Reshaping a nanobody against a SOCS box domain-containing protein

The target is a SOCS box domain-containing protein from Aeromonas, or possibly one domain of it: MLPLIFATLLLINDPKPTMEAQDICEQFVRTRIEIASFDEISALPIPQKVGEWLVEGQVKGPEGPLLFACHLDHQAERWILLNFSLWAPQPIKEV

The starting binder is a 121-residue nanobody: EVQLVESGGRLVRTGGSLRLSCAASGFTSSINFMGWFRQAPGKEREVVAAIHNHIRWTRHADFVKGRFTISRDNAKNTVYLQMNSLKPEDTAVYYCAAASRGRFLIDADYWGQGTQVTVSS

Modelled complex:
């Protein structure tokens, strides 16, 4: 296997930017609340907006679950938080 | 279950203005995007505008840029489409749509029934 071909294939399948976006968003969430664990998190590149990412997820907070979203921009090896929100899920209505 | 109800579609003259409303009800906490599609007779359905329900993020299709503006009233769980400088080409059924967390509006999982907008010459 030629090193160049192998390296090219690894780069197109590399999850590193996705994991970095998640890590940055999680760090920001931890500055807002004391938490035990993150439950669900996804990070997606925003279509047709090079370098912009949306991270969304759920976290177990001290008073119950919270949802969050981070709008991130990845420029020149730095991540910039463009916008952030943290909110409580809507209560499930009684049947 | 999430329900979306559009209103405000009607007949207007070229150059006129119109505001569409979409009220969301039910269990909406998992919905992160709302917005508008349109479909003219014989054409494919297309995204018009999208808004994130919790962060400051909006997107408008190029064909409506500068004429249409999406906005949200979180207290009412309602999204609006302000339509200015209307053209006959804007004649279509306009659908409110919503996307669950982890999706963009192009992959919407909830749909309203549609509201007809007709722009006369």
């Amino acid at each position: 296997m030629l090193p160049l071909i192998f390296a090219t294939l690894l780069l197109i399948n590399d999850p590193k930017p996705t994991m970095e976006a998640q890590d940055i968003c999680e760090q920001f969430v931890r500055t807002r609340i004391e938490i035990a664990s993150f439950d669900e998190i996804s990070a997606l590149p925003i279509p047709q907006k090079v370098g912009e990412w949306l991270v969304e997820g759920q976290v177990k907070g001290p008073e119950g679950p919270l949802l969050f979203a981070c709008h991130l921009d990845h420029q020149a090896e730095r991540w910039i938080l463009l916008n952030f929100s943290l909110w409580a899920p809507q209560p499930i209505k009684e049947v | 279950e999430v329900q979306l109800v559009e209103s405000g579609g009607r007949l207007v003259r070229t150059g006129g203005s119109l505001r569409l409303s979409c009220a969301a009800s039910g269990f909406t906490s998992s919905i992160n995007f709302m917005g508008w599609f349109r479909q003219a007779p014989g054409k494919e359905r297309e995204v018009v505008a999208a808004i994130h329900n919790h962060i400051r993020w909006t997107r408008h299709a190029d064909f409506v840029k500068g004429r249409f503006t999406i906005s949200r009233d979180n207290a009412k769980n309602t999204v609006y489409l302000q339509m200015n400088s209307l053209k006959p080409e804007d004649t279509a059924v306009y659908y409110c749509a919503a996307a669950s967390r982890g999706r963009f509006l192009i992959d919407a999982d909830y749909w309203g029934q549609g509201t007809q907008v007709t722009v006369s010459s």

The site is mostly strands, edged by loops. Target L44, I46, P47 and L54 form a hydrophobic patch beside acidic E56, while a strand carrying N83 through W87 leads into a loop bearing P89, Q90 and I92. All three of the nanobody's binding loops, or CDRs, reach this surface. Numbering runs sequentially along each chain, without an antibody scheme.

Every structure and outcome here is computed, and none is measured in a lab. Each step makes one or two swaps in the reference, the best design so far.

The first step, H54N/R56D, lowers predicted binding. In CDR2, H54 packs against and hydrogen-bonds to target W87, and its backbone bonds to target S85, while R56 only grazes target N83. The variant cannot be placed reliably on the target. Losing the histidine ring is a plausible cause, though the charge reversal may also matter.

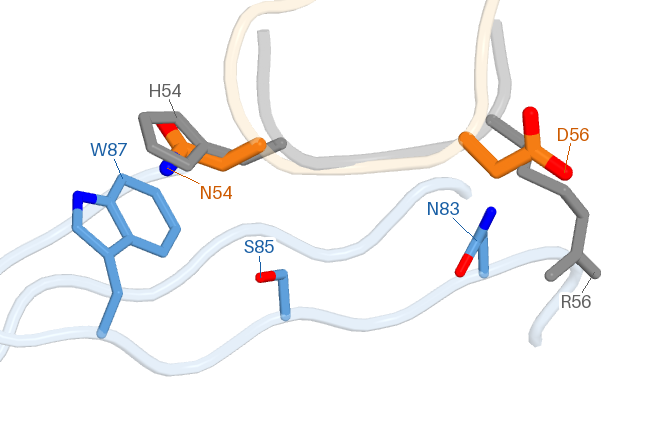
H54N/R56D is shown near target N83, S85 and W87, with old side chains gray, new ones orange and target residues blue. The close-ups each come from a single predicted structure, whose polar contacts are dashed; the text counts only contacts that most of the models share.

With H52Y/H54Y, interaction with the target is expected to be strongly disfavoured. Binder H52, also in CDR2, rests on target L54 and hydrogen-bonds to target E56. Tyrosine is longer than histidine and puts its polar group elsewhere, so either swap could spoil the fit. No dependable structure emerges to tell them apart.

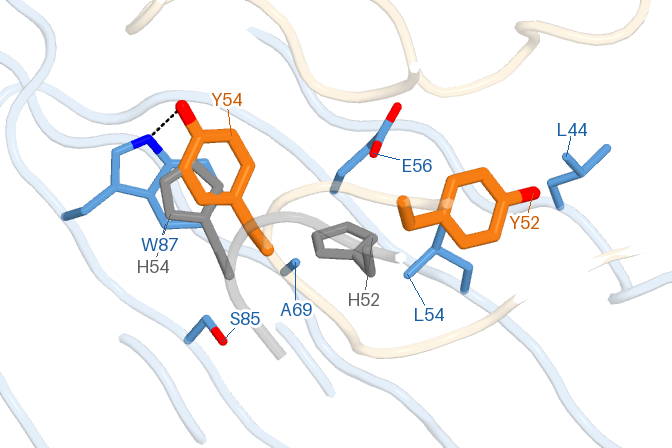
H52Y/H54Y is shown with target residues including L54, E56 and W87.

The short version for F27I is likely no change in binding. In CDR1, F27 leans on target I92, whereas isoleucine merely brushes target Q90. Elsewhere, binder I55 picks up target A69. The aromatic ring seems dispensable, but the start remains the reference.

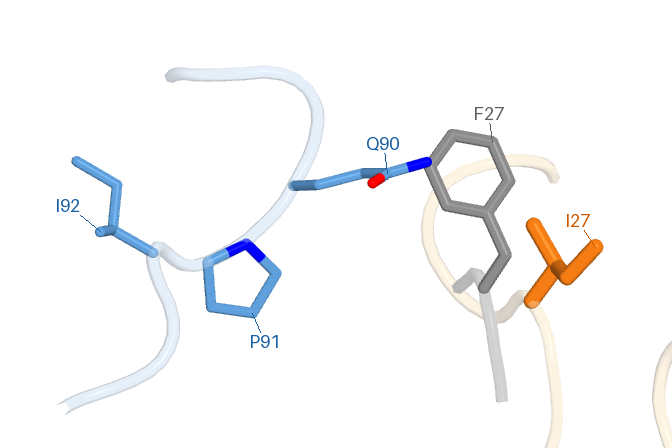
F27I is shown beside target Q90, P91 and I92.

T28Y/I55S is predicted to weaken binding sharply. Binder T28 hydrogen-bonds to target Q90, and I55 in CDR2 lies against target H71, N83, F84 and S85. The variant's placement is uncertain. Small, polar serine would probably leave that surface poorly covered, although the bulky tyrosine could share the blame.

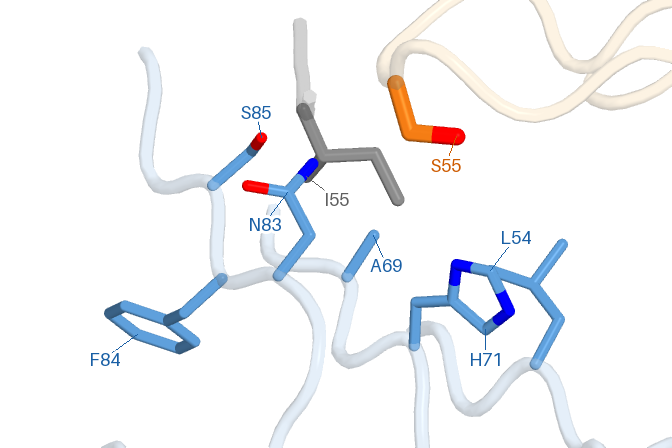
I55S is shown with target residues including H71, N83, F84 and S85.

With G102F in place, the binder is expected to bind worse. This CDR3 glycine hydrogen-bonds through its backbone to target E56. The variant yields no convincing complex, perhaps because so close an approach leaves no room for a ring, or because the loop needs glycine's flexibility.

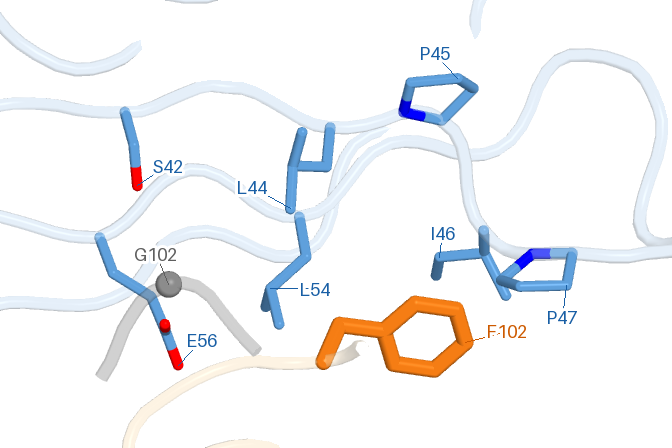
G102F is laid onto the earlier design's pose, near target S42, L44, L54 and E56.

I55L/G102Y models as a worse binder than the reference, with no trustworthy pose. Leucine keeps binder position 55 hydrophobic, while tyrosine again puts a ring where glycine approaches target E56. The previous step makes G102Y the likelier culprit.

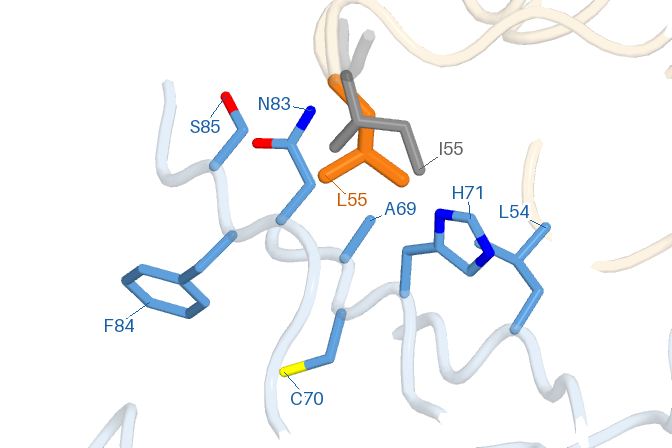
I55L is shown with target residues including A69, H71, N83 and S85.

Here F104R greatly lowers predicted binding. In CDR3, F104 covers target L44, I46, P47 and L54. The arginine variant has no reliable pose, but putting a charge against these nonpolar side chains should be costly, since it would shed water without gaining a partner.

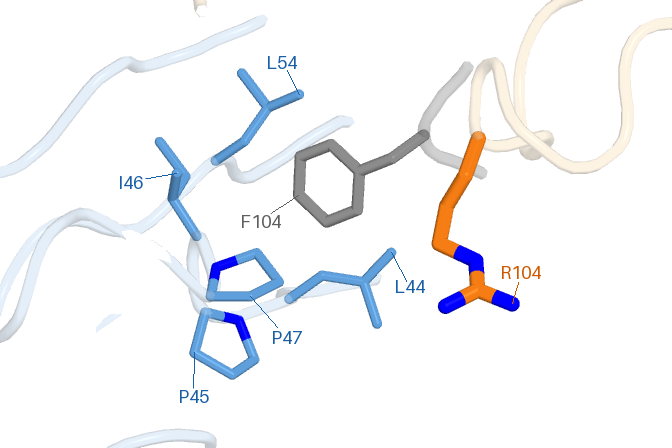
F104R is shown against target L44, P45, I46, P47 and L54.

Under N32D/R59F, the interaction is predicted to be disfavoured. N32 in CDR1 hydrogen-bonds to target E56, and R59 in CDR2 to the backbone of target P47. Aspartate could repel E56, and phenylalanine cannot supply arginine's hydrogen bond. With the new arrangement unresolved, both explanations remain open.

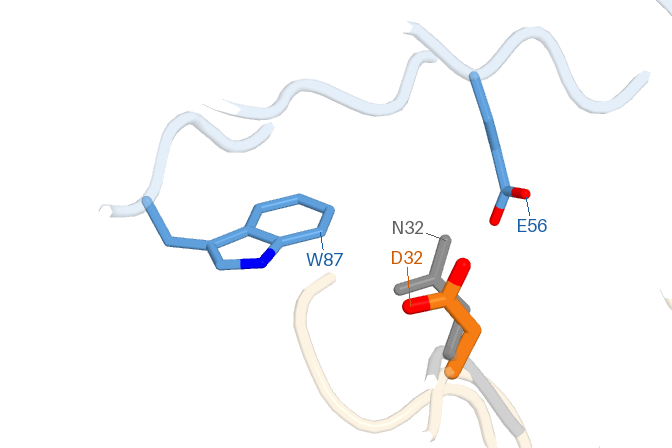
N32D is shown beside target E56 and W87.

In short, F104S/D107R is expected to bind much worse, and it gives no credible pose. Binder D107 has no steady contact to lose, whereas serine removes the ring that covers the target's hydrophobic patch. Together with F104R, this suggests that position 104 needs nonpolar bulk, though D107R is not tested alone.

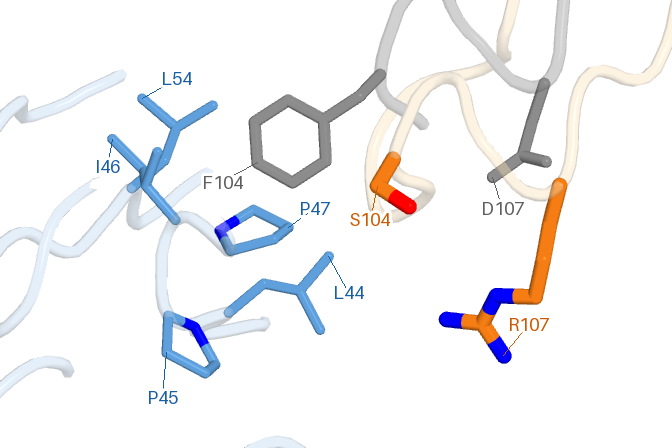
F104S/D107R is shown with target L44, P45, I46, P47 and L54.

I55L/R56P is predicted to strengthen binding greatly. Binder L55 keeps target N83, F84 and S85 and trades H71 for A69. P56 settles against target N83, which arginine hardly reached. Nearby, binder R59 gains a hydrogen bond to target Q48, and binder W57 leaves target I46.

Proline restricts the backbone and may hold CDR2 in a shape that suits this strand. Leucine already appeared in a losing pair with G102Y, so its own contribution is unclear. Both swaps go forward in the new reference.

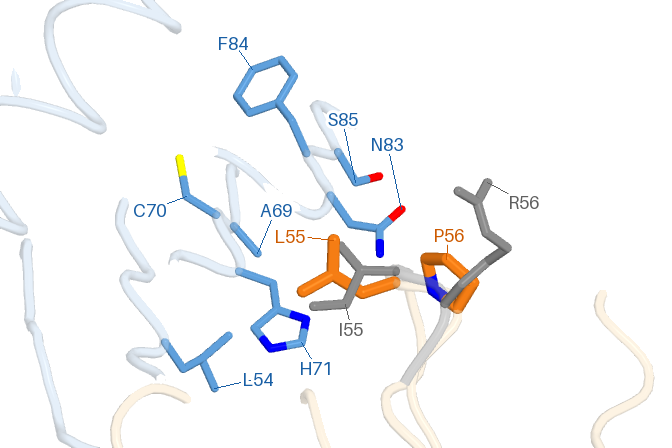
I55L/R56P is shown with target residues including A69, H71, N83, F84 and S85.

With T28N/H54S, the modelled binding is much worse. Binder position 28 just exchanges a faint touch on target Q90 for one on I92. S54 still hydrogen-bonds to target S85 and touches W87, but the hydrogen bond to W87 is gone. That loss, along with the ring, is the likelier explanation, though the pair leaves it unproven.

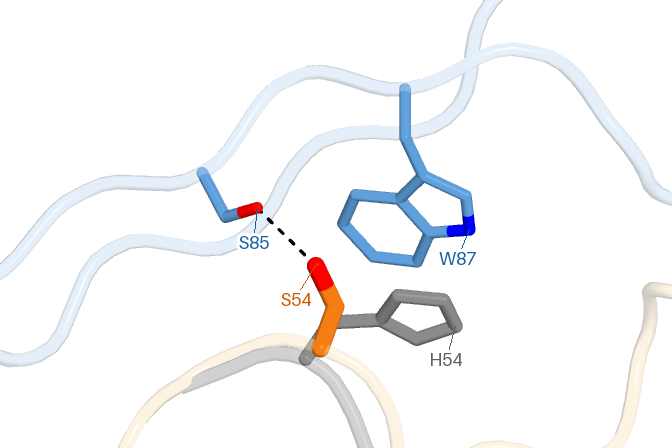
H54S is shown beside target S85 and W87.

S29D/R101N comes out as a far worse predicted binder than the reference. In CDR1, D29 keeps serine's packing with target P89 and Q90 and adds a hydrogen bond to the Q90 backbone. In CDR3, R101 forms a salt bridge with target E40 and lies along E56 and L67, whereas asparagine only skims target E56 and G57. Binder W57 regains target I46. The shorter side chain at 101 may give up too much contact, but a cost from the new acid cannot be excluded.

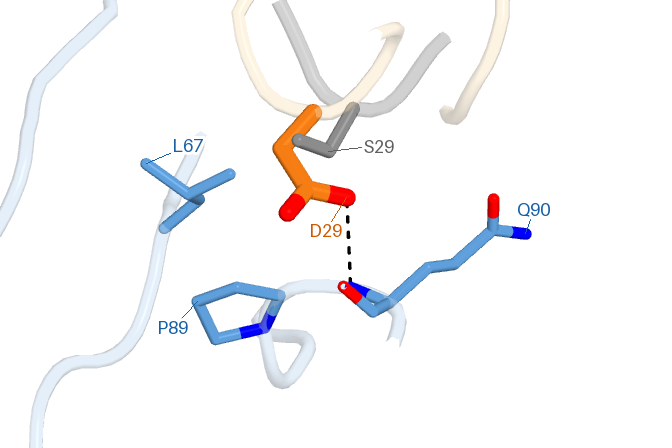
S29D is shown with target L67, P89 and Q90.

Here F104W lowers computed binding. Tryptophan retains target L44, I46, P47 and L54 but misses P45, which phenylalanine reaches in the current reference. The patch appears to select for shape as well as hydrophobicity, so a larger ring need not fit better.

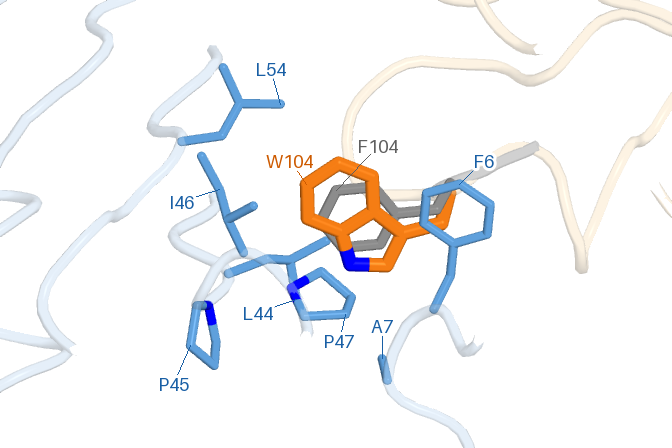
F104W is shown with the old binder laid onto the new pose, near target L44, P45, I46, P47 and L54.

With F33H/I106E, interaction with the target is expected to be favoured. In CDR1, F33 rests on target L54, while histidine instead packs against and hydrogen-bonds to target E56. In CDR3, E106 reaches target P47, where isoleucine had no steady contact.

The neighbours adjust too. Binder W57 meets target I46, binder R101 hydrogen-bonds to target Q58, and binder R59 exchanges its hydrogen bonds to target P47 and Q48 for packing against P47. Another polar partner for E56 makes chemical sense, but neither swap can take sole credit. Both join the reference.

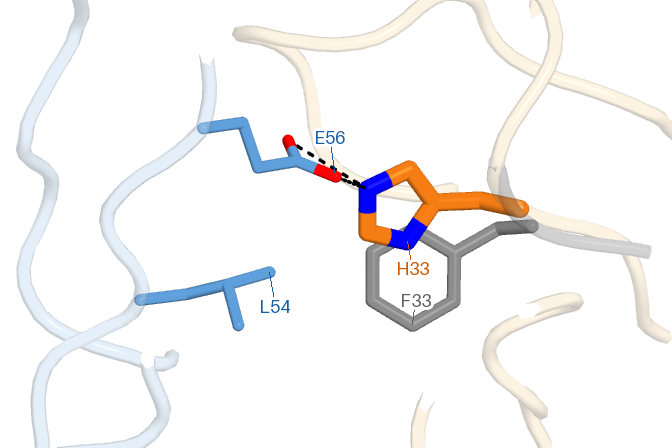
F33H is shown beside target L54 and E56.

The short version for W57L is better predicted binding. In CDR2, tryptophan touches target I46 and H71, while leucine sits among target I46, K49 and L54. Binder N32 adds packing with target W87, binder R59 with target I46, and the backbone of framework H60 bonds to target Q48. Binder H33 loses its packing with E56 but keeps the hydrogen bond. The smaller side chain may let the loop nestle closer to the hydrophobic patch, and this variant becomes the reference.

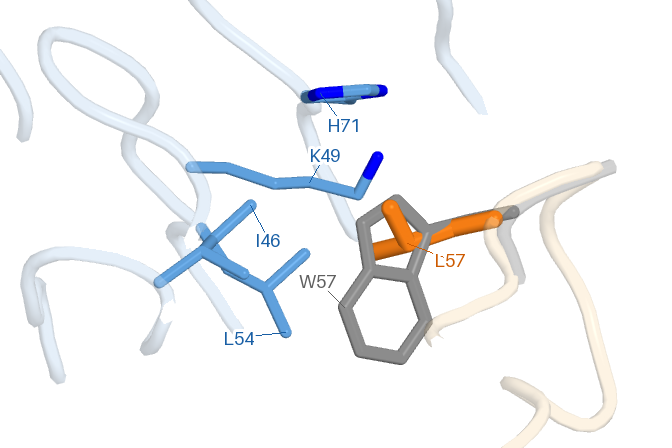
W57L is shown with target I46, K49, L54 and H71.

H33Y/H52R is predicted to weaken binding severely. Binder Y33 abandons the hydrogen bond to target E56 for contact with L54, while R52 keeps L54 and forms a salt bridge with E56. Binder R59 regains its bond to the target P47 backbone. However, binder N32 loses its packing with target E56 and W87, and binder L57 loses target L54. The two larger residues may crowd their neighbours at a cost the salt bridge cannot repay.

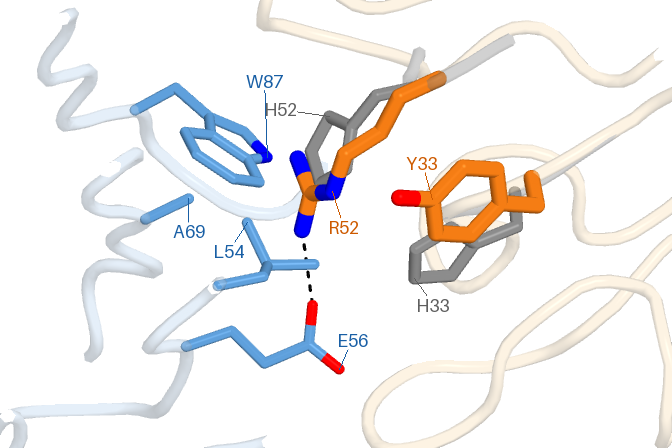
H33Y/H52R is shown with target L54, E56, A69 and W87.

With N32P/R101L in place, the binder is expected to bind about the same. P32 loses the hydrogen bond to target E56 and only brushes E56 and W87. L101 gives up the links to target E40, Q58 and L67 but lies against E56, G57 and W87. The backbone of binder S29 now bonds to target W87, binder H33 packs against E56 again, and binder H52 slips off target L54. New contacts may offset the lost ones, which suggests the E40 salt bridge is replaceable. Neither swap is kept.

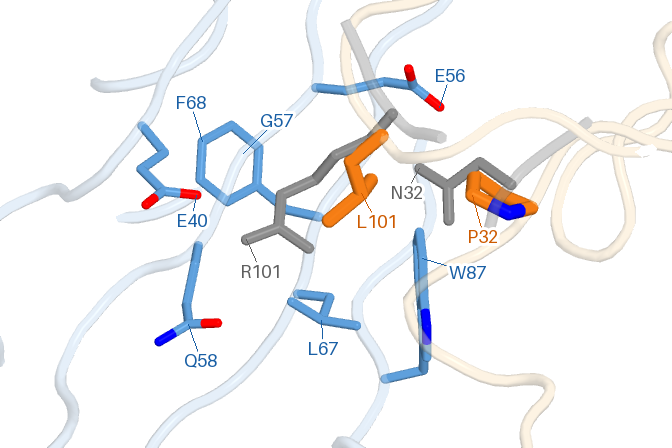
N32P/R101L is shown with target residues including E40, E56, G57, Q58 and W87.

The best design overall carries F33H/I55L/R56P/W57L/I106E and is predicted to bind far better than the start, with a confidently modelled interface. Its sequence is: EVQLVESGGRLVRTGGSLRLSCAASGFTSSINHMGWFRQAPGKEREVVAAIHNHLPLTRHADFVKGRFTISRDNAKNTVYLQMNSLKPEDTAVYYCAAASRGRFLEDADYWGQGTQVTVSS

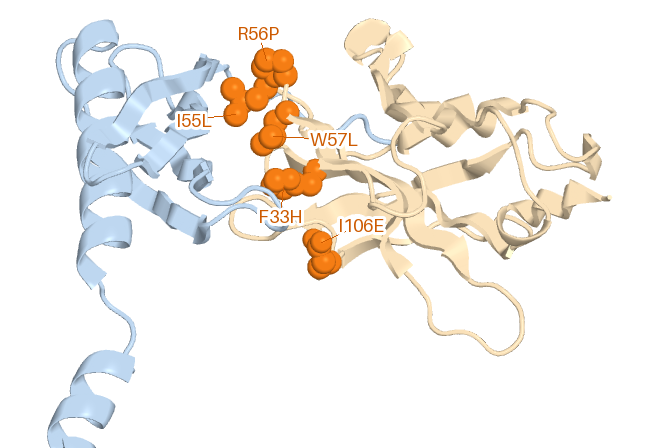
The whole final complex is shown with the target pale blue, the binder pale orange and the side chains that differ from the start as orange spheres.

Against this target, the predictions favour hydrophobic side chains of the right size. Binder F104 and L57 cover the target patch around I46 and L54, and each does better than tryptophan at the same position. Along the target strand from N83 to W87, the preferred combination is binder L55 with P56, plus H54 to offer W87 both a ring and a hydrogen bond.

Around target E56, the predictions favour compact hydrogen-bonding partners: binder H52, the backbone of G102, and H33, whose gain comes together with E106. Binder position 27 tolerates isoleucine, and positions 32 and 101 tolerate proline and leucine as a pair. The clearest things to avoid are a ring at 102 and a charge or extra bulk at 104. The paired swaps also caution against replacing H54, putting small polar residues at 55, 101 or 104, and crowding target E56 with large side chains or another acid.